# Nanobody variants against a DUF4258 domain-containing protein

The target was a DUF4258 domain-containing protein from Geodermatophilaceae: MRIEILATARKHGVADDDILHALRNAVVDYPHQGDHELTMAVGPARNGVTMVEVGYLTSEDGLLVVIHAMRARRKYREGG

The starting nanobody, numbered sequentially rather than by an antibody scheme, was: QWQLVESGGGLVQAGGSLRLSCTASGFTGRILAMGWYRQTAGNEREWVAFIRRSGITKYADSVKGRFTISRDNAKNTVYLQMNSLKPEDTAVYYCATLELDGGELYLYWGQGTPVTVSS

Folding the sequences together gives this model.
């Protein structure tokens, strides 16, 4: 898997190695609703705790170009 | 309101097996994957295994070959078959769901089911 990480992907403070770990261990992927060429993937960071969402484009030669990475939001069950 | 209901935890001797189950209900968004986290004493929760609606699975390295995740899409239920259990597997096991709602991704956890593996 050939991967290039662009500066825009680093804006939310996810380290390159966590982006790569999440892509290699992705537990789900789906197309972005607003940009059909953009694929979103979700996988664990290296600590195994944080899920990271990663957005990438696939070039014609199969290179993944990462343009977005952000930690997934977490929700807990409310009392009830 | 959404619910994740876990069951199947308990006490088992090392080398034994347990089967956990979790049923999801009340989610308004699209459930992309369901799975399990676990929390050992003194540590943060860590992922264990996930399964997509398609049946594609992913496992943490520490459980590969011993644990098997499966799903029943008709019941919105996932199962974790835990074999060859070790004392290190002692943890509270949390059902987890990755949900896409309004273009935003959310991670949910259930209340947890404790598993104790004794030597």
């Amino acid at each position: 898997m050939r991967i290039e990480i662009l500066a825009t992907a680093r804006k939310h403070g996810v380290a390159d190695d966590d982006i790569l770990h999440a892509l290699r261990n992705a537990v789900v992927d789906y197309p972005h609703q607003g940009d059909h060429e953009l694929t979103m993937a979700v996988g664990p960071a290296r600590n195994g705790v944080t899920m990271v969402e990663v957005g990438y484009l696939t070039s014609e030669d199969g290179l993944l170009v990462v343009i977005h990475a952000m930690r997934a939001r977490r929700k807990y069950r409310e009392g009830g | 309101q959404w619910q994740l209901v876990e069951s199947g935890g308990g006490l088992v001797q090392a080398g034994g097996s347990l089967r956990l189950s979790c049923t999801a209900s009340g989610f308004t968004g699209r459930i992309l994957a369901m799975g399990w986290y676990r929390q050992t004493a003194g540590n943060e929760r860590e992922w264990v295994a996930f399964i997509r609606r398609s049946g594609i699975t992913k496992y943490a390295d520490s459980v590969k070959g011993r644990f098997t995740i499966s799903r029943d899409n008709a019941k919105n239920t996932v199962y974790l078959q835990m074999n060859s259990l070790k004392p290190e597997d002692t943890a509270v096991y949390y059902c987890a769901t990755l949900e896409l709602d309004g273009g935003e991704l959310y991670l949910y956890w259930g209340q947890g089911t404790p598993v104790t593996v004794s030597s």

All structures were computed models, and all binding outcomes were predicted from them rather than measured.

## Round 1: Pro58 and Phe106

The binder received proline in place of Lys58, which lay against target Val27, and phenylalanine in place of Tyr106, which touched target Arg73 and Lys75. The variant ranked far worse than the starting design, which remained the template for further changes. No reliable complex emerged. Proline may have distorted the backbone, but its effect was not isolated.

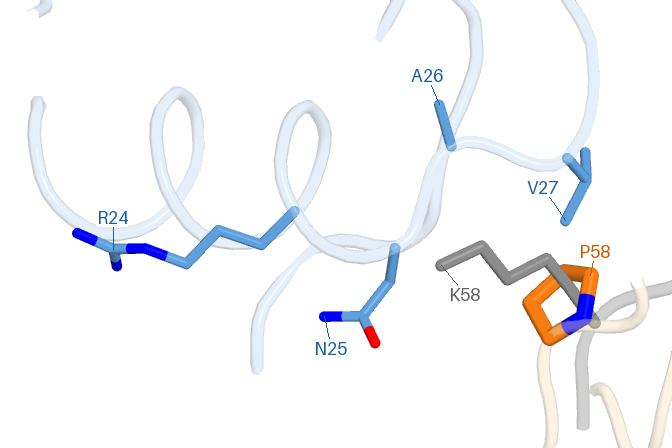
Proline (orange, new) in place of binder Lys58 (gray, old), with target Asn25 and Val27 (blue). Here and below, any dashes link polar atoms that lie close in one sampled model; only those that persist from model to model count as bonds in the text.

## Round 2: Gln52 and Asp106

Glutamine went in place of Arg52, and aspartate in place of Tyr106. The arginine had touched target Val27 and Val28, hydrogen-bonded to the Val27 backbone and formed a salt bridge with Asp29; the tyrosine had rested on target Arg73 and Lys75.

The predicted effect was positive, and this variant became the template. Gln52 kept all but the salt bridge, while Asp106 kept both neighbors and added a salt bridge to Lys75. Binder Trp109 also gained a backbone hydrogen bond to that lysine. An acid probably suited this basic stretch of the target.

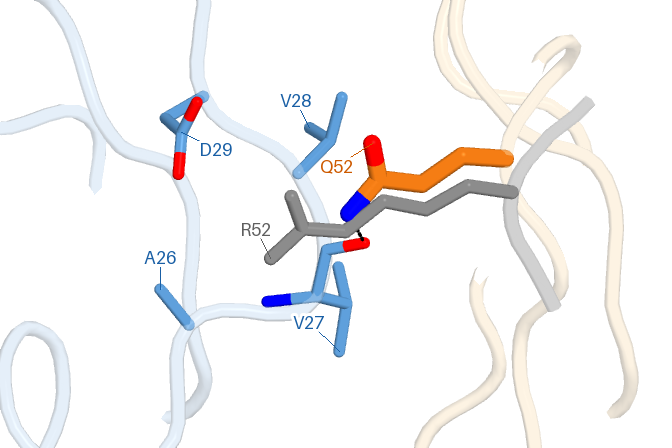
Glutamine in place of binder Arg52, with target Val27, Val28 and Asp29.

## Round 3: Val50 and Val107

Valine was put in place of both Phe50, which contacted target Val27 and Met51, and Leu107, whose backbone hydrogen-bonded to target Arg73 and Lys75. The predicted effect was strongly negative. The binder could not be placed with confidence, perhaps because valine covered too little of the hydrophobic patch beneath Phe50.

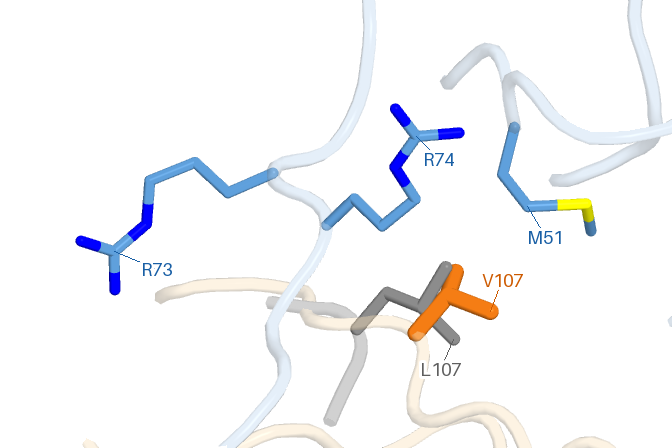
Valine in place of binder Leu107, with target Met51, Arg73 and Arg74.

## Round 4: Phe58 and Trp107

This round tried phenylalanine in place of Lys58, by now touching target Asn25 and Val27, and tryptophan in place of Leu107, the backbone partner of target Arg73 and Lys75. It ranked far worse. Either ring might have crowded the interface, but there was no dependable model to show it.

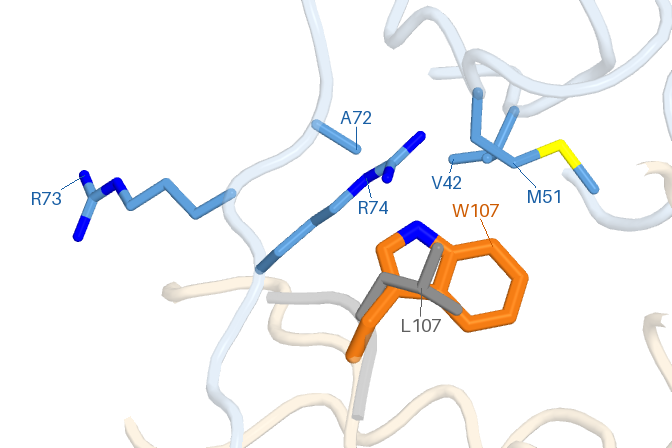
Tryptophan in place of binder Leu107, with target Val42, Met51 and Arg74.

## Round 5: Asp54 and Val105

The binder took aspartate in place of Ser54, which had no steady target contact, and valine in place of Leu105, which leaned on target Val42. The pair ranked better and was carried forward. Val105 touched target Tyr30 as well as Val42, while Asp54 found no lasting partner. The shorter, branched valine may have fitted this surface more closely, though either change could have contributed.

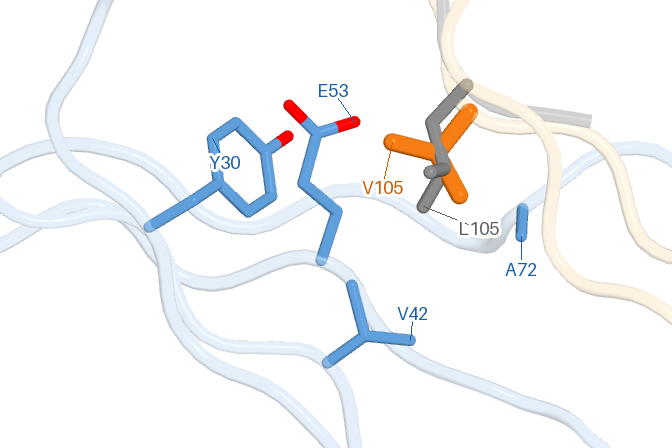
Valine in place of binder Leu105, with target Tyr30 and Val42.

## Round 6: Arg56 and Asp107

Arginine was introduced in place of Ile56, which lacked a regular target partner, and aspartate in place of Leu107, backbone-bonded to target Arg73 and Lys75. The predicted effect was positive, and both joined the template.

Arg56 formed a salt bridge with target Asp29, the partner given up in round 2, and Asp107 preserved the backbone bonds. Nearby contacts shifted: binder Ala33 met target Val28, and binder Arg45 replaced Glu44 against target Val49, approaching the like-charged target Arg74. The new bridge plausibly helped, and Asp107 may have tempered the surrounding positive charge.

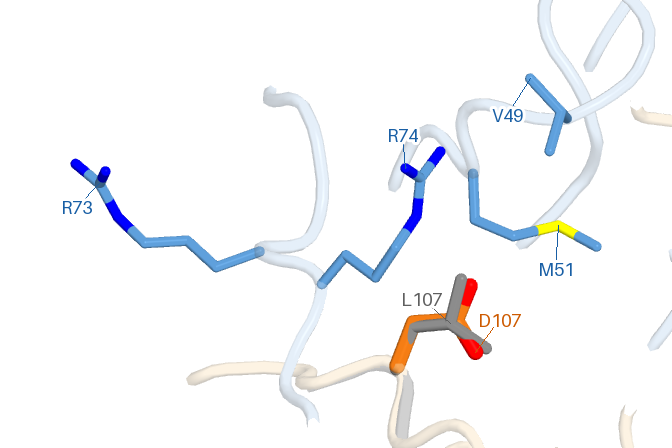
Aspartate in place of binder Leu107, with target Met51, Arg73 and Arg74.

## Round 7: Ile32 and Trp50

Isoleucine stood in place of Leu32, a neighbor of target Val28 and Tyr30, and tryptophan in place of Phe50, which covered target Val27 and Met51. The design ranked far worse. Both positions kept their partners, and binder Asp107 gained a salt bridge to target Arg74, but binder Tyr37 lost target Met51. The larger ring may have disturbed packing around that methionine.

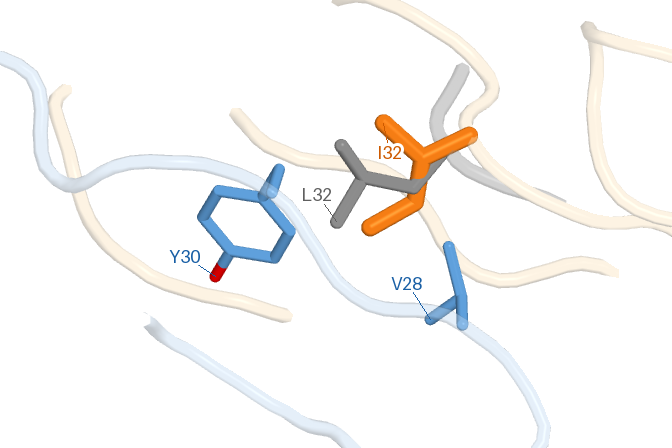
Isoleucine in place of binder Leu32, with target Val28 and Tyr30.

## Round 8: Lys100 and Phe107

The changes were lysine in place of Leu100, which rested on target Tyr30, and phenylalanine in place of Asp107, bonded through its backbone to target Arg73 and Lys75. Their predicted effect was strongly negative. Lys100 traded Tyr30 for a salt bridge with target Glu53; Phe107 kept the bonds and reached target Met51. These gains apparently did not repay the lost packing or negative charge.

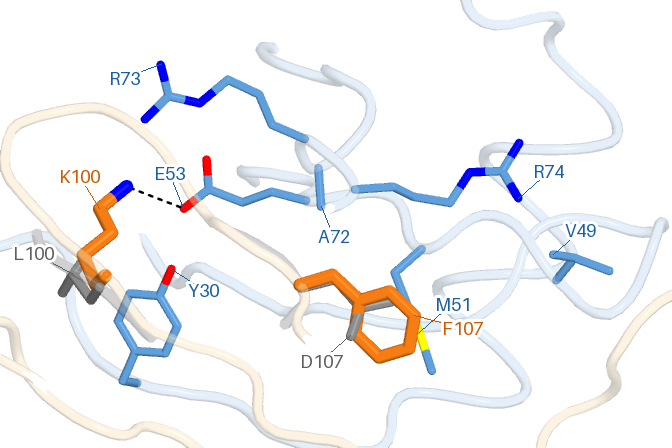
Lysine and phenylalanine in place of binder Leu100 and Asp107, with target Tyr30, Met51 and Glu53.

## Round 9: Ile33 and Tyr58

Isoleucine went in place of Ala33, which touched target Val28, and tyrosine in place of Lys58, which lay along target Asn25 and Val27. The result ranked far worse. Its binding geometry was uncertain, so crowding by the bulkier side chains remained a conjecture.

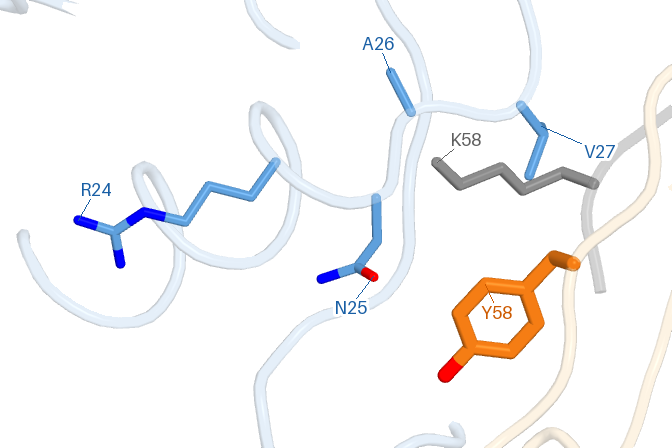
Tyrosine in place of binder Lys58, with target Asn25 and Val27.

## Round 10: Ser54 and Leu107

Two starting residues returned: serine in place of Asp54, which had no steady contact, and leucine in place of Asp107, backbone-paired with target Arg73 and Lys75. The predicted effect was negative. That pairing survived, but among other shifts, binder Gln52 lost its hydrogen bond to target Val27. At least one of the aspartates therefore seemed useful, possibly through longer-range electrostatics.

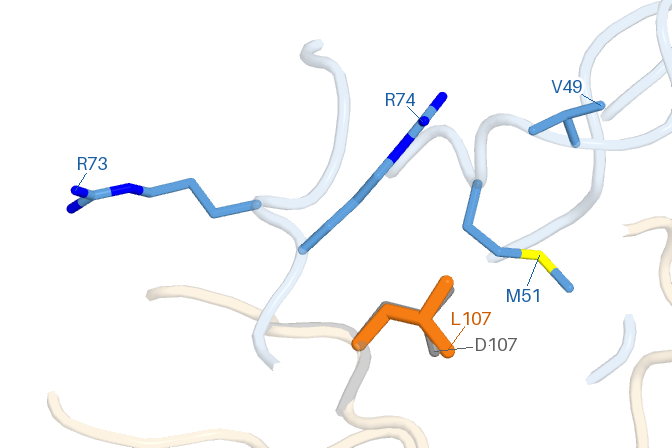
Leucine in place of binder Asp107, with target Met51, Arg73 and Arg74.

## Round 11: Arg52 and Ile56

Arginine came back in place of Gln52, which held target Val27 and Val28, and isoleucine in place of Arg56, the partner of target Asp29. This combination ranked far worse. Arg52 took over the salt bridge but lacked glutamine's hydrogen bond to the Val27 backbone, and Ile56 made no lasting contact. Dividing the two jobs between two residues appeared preferable.

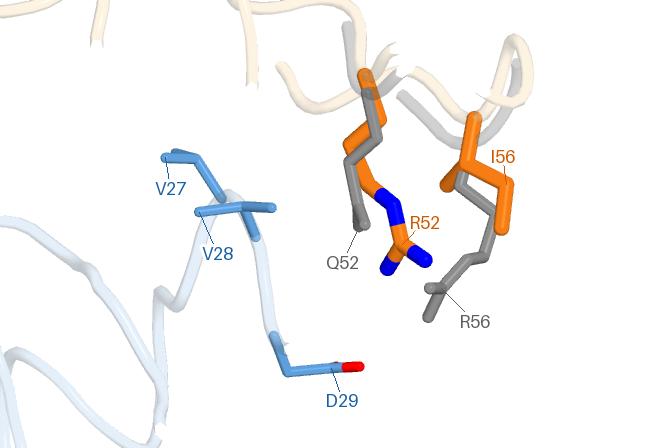
Arginine and isoleucine in place of binder Gln52 and Arg56, with target Val27, Val28 and Asp29.

## Round 12: Ile100 and Tyr107

The binder carried isoleucine in place of Leu100, beside target Tyr30, and tyrosine in place of Asp107, the backbone partner of target Arg73 and Lys75. It ranked worse. Those contacts persisted, and Tyr107 spread over target Met51, Ala72, Arg73 and Arg74, while binder Gln52 lost its hydrogen bond to target Val27. The extra packing may have been worth less than that bond or the aspartate's charge.

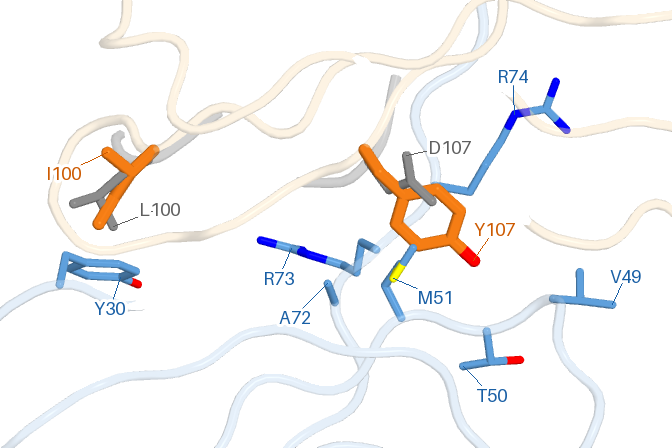
Isoleucine and tyrosine in place of binder Leu100 and Asp107, with target Tyr30, Met51 and Arg74.

## Round 13: Trp50 and Arg100

Tryptophan was tried in place of Phe50, over target Val27 and Met51, with arginine in place of Leu100, against target Tyr30. A large negative effect was predicted. Both kept their neighbors, and Arg100 added a hydrogen bond to Tyr30 and a salt bridge to target Glu53. As in round 7, however, binder Tyr37 lost target Met51, suggesting that tryptophan displaced it.

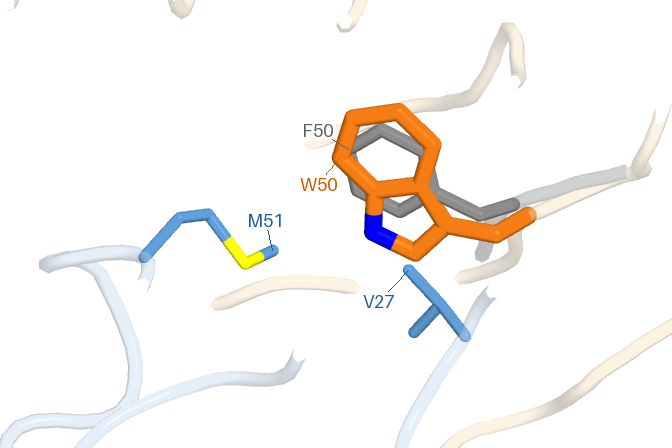
Tryptophan in place of binder Phe50, with target Val27 and Met51.

## Round 14: Ile58 and Tyr106

This round put isoleucine in place of Lys58, next to target Asn25 and Val27, and tyrosine in place of Asp106, salt-bridged to target Lys75. The variant ranked far worse. Ile58 retained both neighbors, while Tyr106 touched target Arg73 and Lys75 without pairing charges. Losing that bridge probably mattered, even though binder Asp107 gained one to target Arg74.

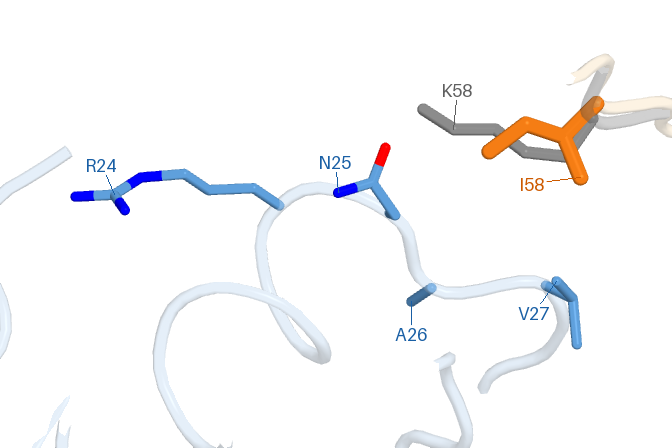
Isoleucine in place of binder Lys58, with target Asn25 and Val27.

## Round 15: Tyr50 and Tyr105

Tyrosine went in place of both Phe50, which met target Val27 and Met51, and Val105, which in this template touched target Val42 and Glu53. The predicted effect was strongly negative. No trustworthy complex was obtained; either site may have lacked room for a larger, more polar residue.

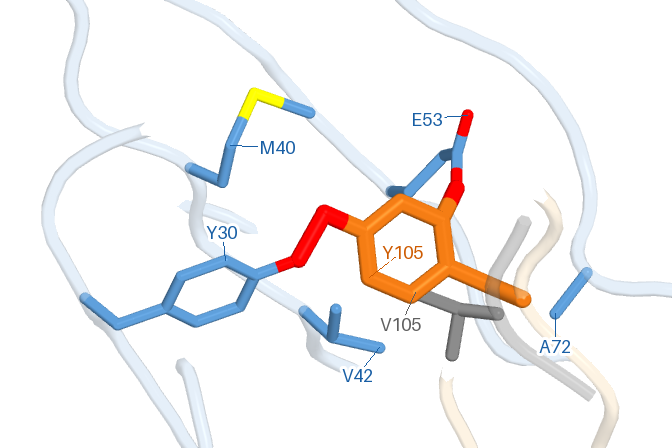
Tyrosine in place of binder Val105, with target Tyr30, Val42 and Glu53.

## Round 16: Ser50 and Leu108

Serine was set in place of Phe50, the cover for target Val27 and Met51, and leucine in place of Tyr108, which lay against target Lys75. The pair ranked far worse. The binder's position was unresolved, although removing two aromatic rings would be expected to cost packing.

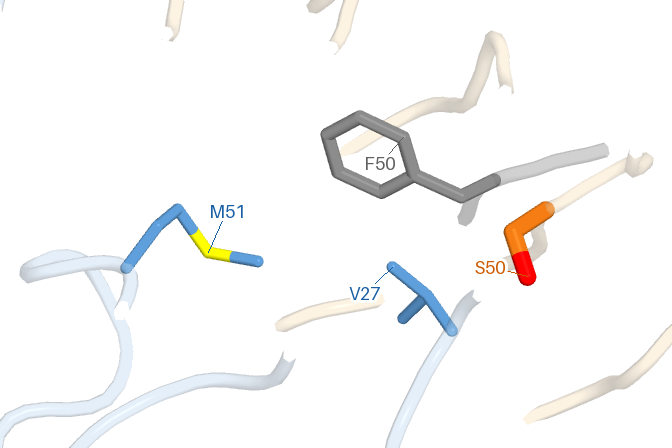
Serine in place of binder Phe50, with target Val27 and Met51.

## Round 17: Ala107 and Trp108

The binder received alanine in place of Asp107, backbone-bonded to target Arg73 and Lys75, and tryptophan in place of Tyr108, which also touched Lys75. The predicted effect was large and negative. Both positions kept their contacts, which left the size of the drop unexplained. The missing charge may have contributed, as may the loss of the hydrogen bond from binder Gln52 to target Val27.

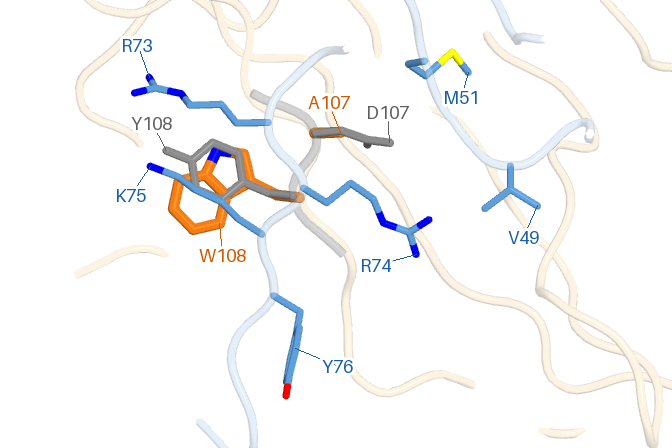
Alanine and tryptophan in place of binder Asp107 and Tyr108, with target Arg73, Arg74 and Lys75.

## The final design and what the predictions favored

The best design was the template from round 6, carrying Gln52, Asp54, Arg56, Val105, Asp106 and Asp107. It ranked far better than the start, and its interface was modelled with confidence.

Its sequence was: QWQLVESGGGLVQAGGSLRLSCTASGFTGRILAMGWYRQTAGNEREWVAFIQRDGRTKYADSVKGRFTISRDNAKNTVYLQMNSLKPEDTAVYYCATLELDGGEVDDYWGQGTPVTVSS

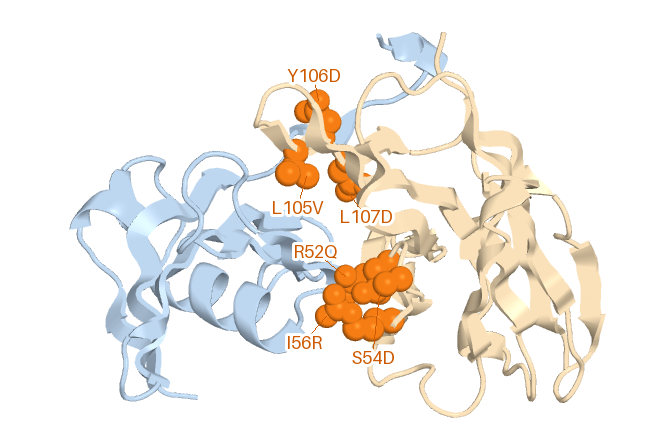
The final complex, with the target pale blue, the binder pale orange and the changed side chains as orange spheres.

The predictions favored closely fitted hydrophobic side chains on the target's nonpolar surface: binder Phe50 on Val27 and Met51, Leu100 on Tyr30, and Val105 on Val42. The binder's framework residues Trp2, Tyr37, Trp47 and Trp109 also carried the interface but were never varied.

For polar contacts, they favored glutamine at binder position 52 for the target's Val27 backbone and a separate arginine at 56 for its Asp29. Along the target's basic Arg73 to Lys75 strand, they favored aspartates at binder positions 106 and 107, supplying a salt bridge and backbone hydrogen bonds respectively.

They weighed against replacing binder Phe50, Lys58 or Tyr108, putting a positive charge at 100, or giving up the acids at 106 and 107, even when new contacts appeared. Because every change came paired with another, these preferences were inferred from recurring patterns rather than established residue by residue.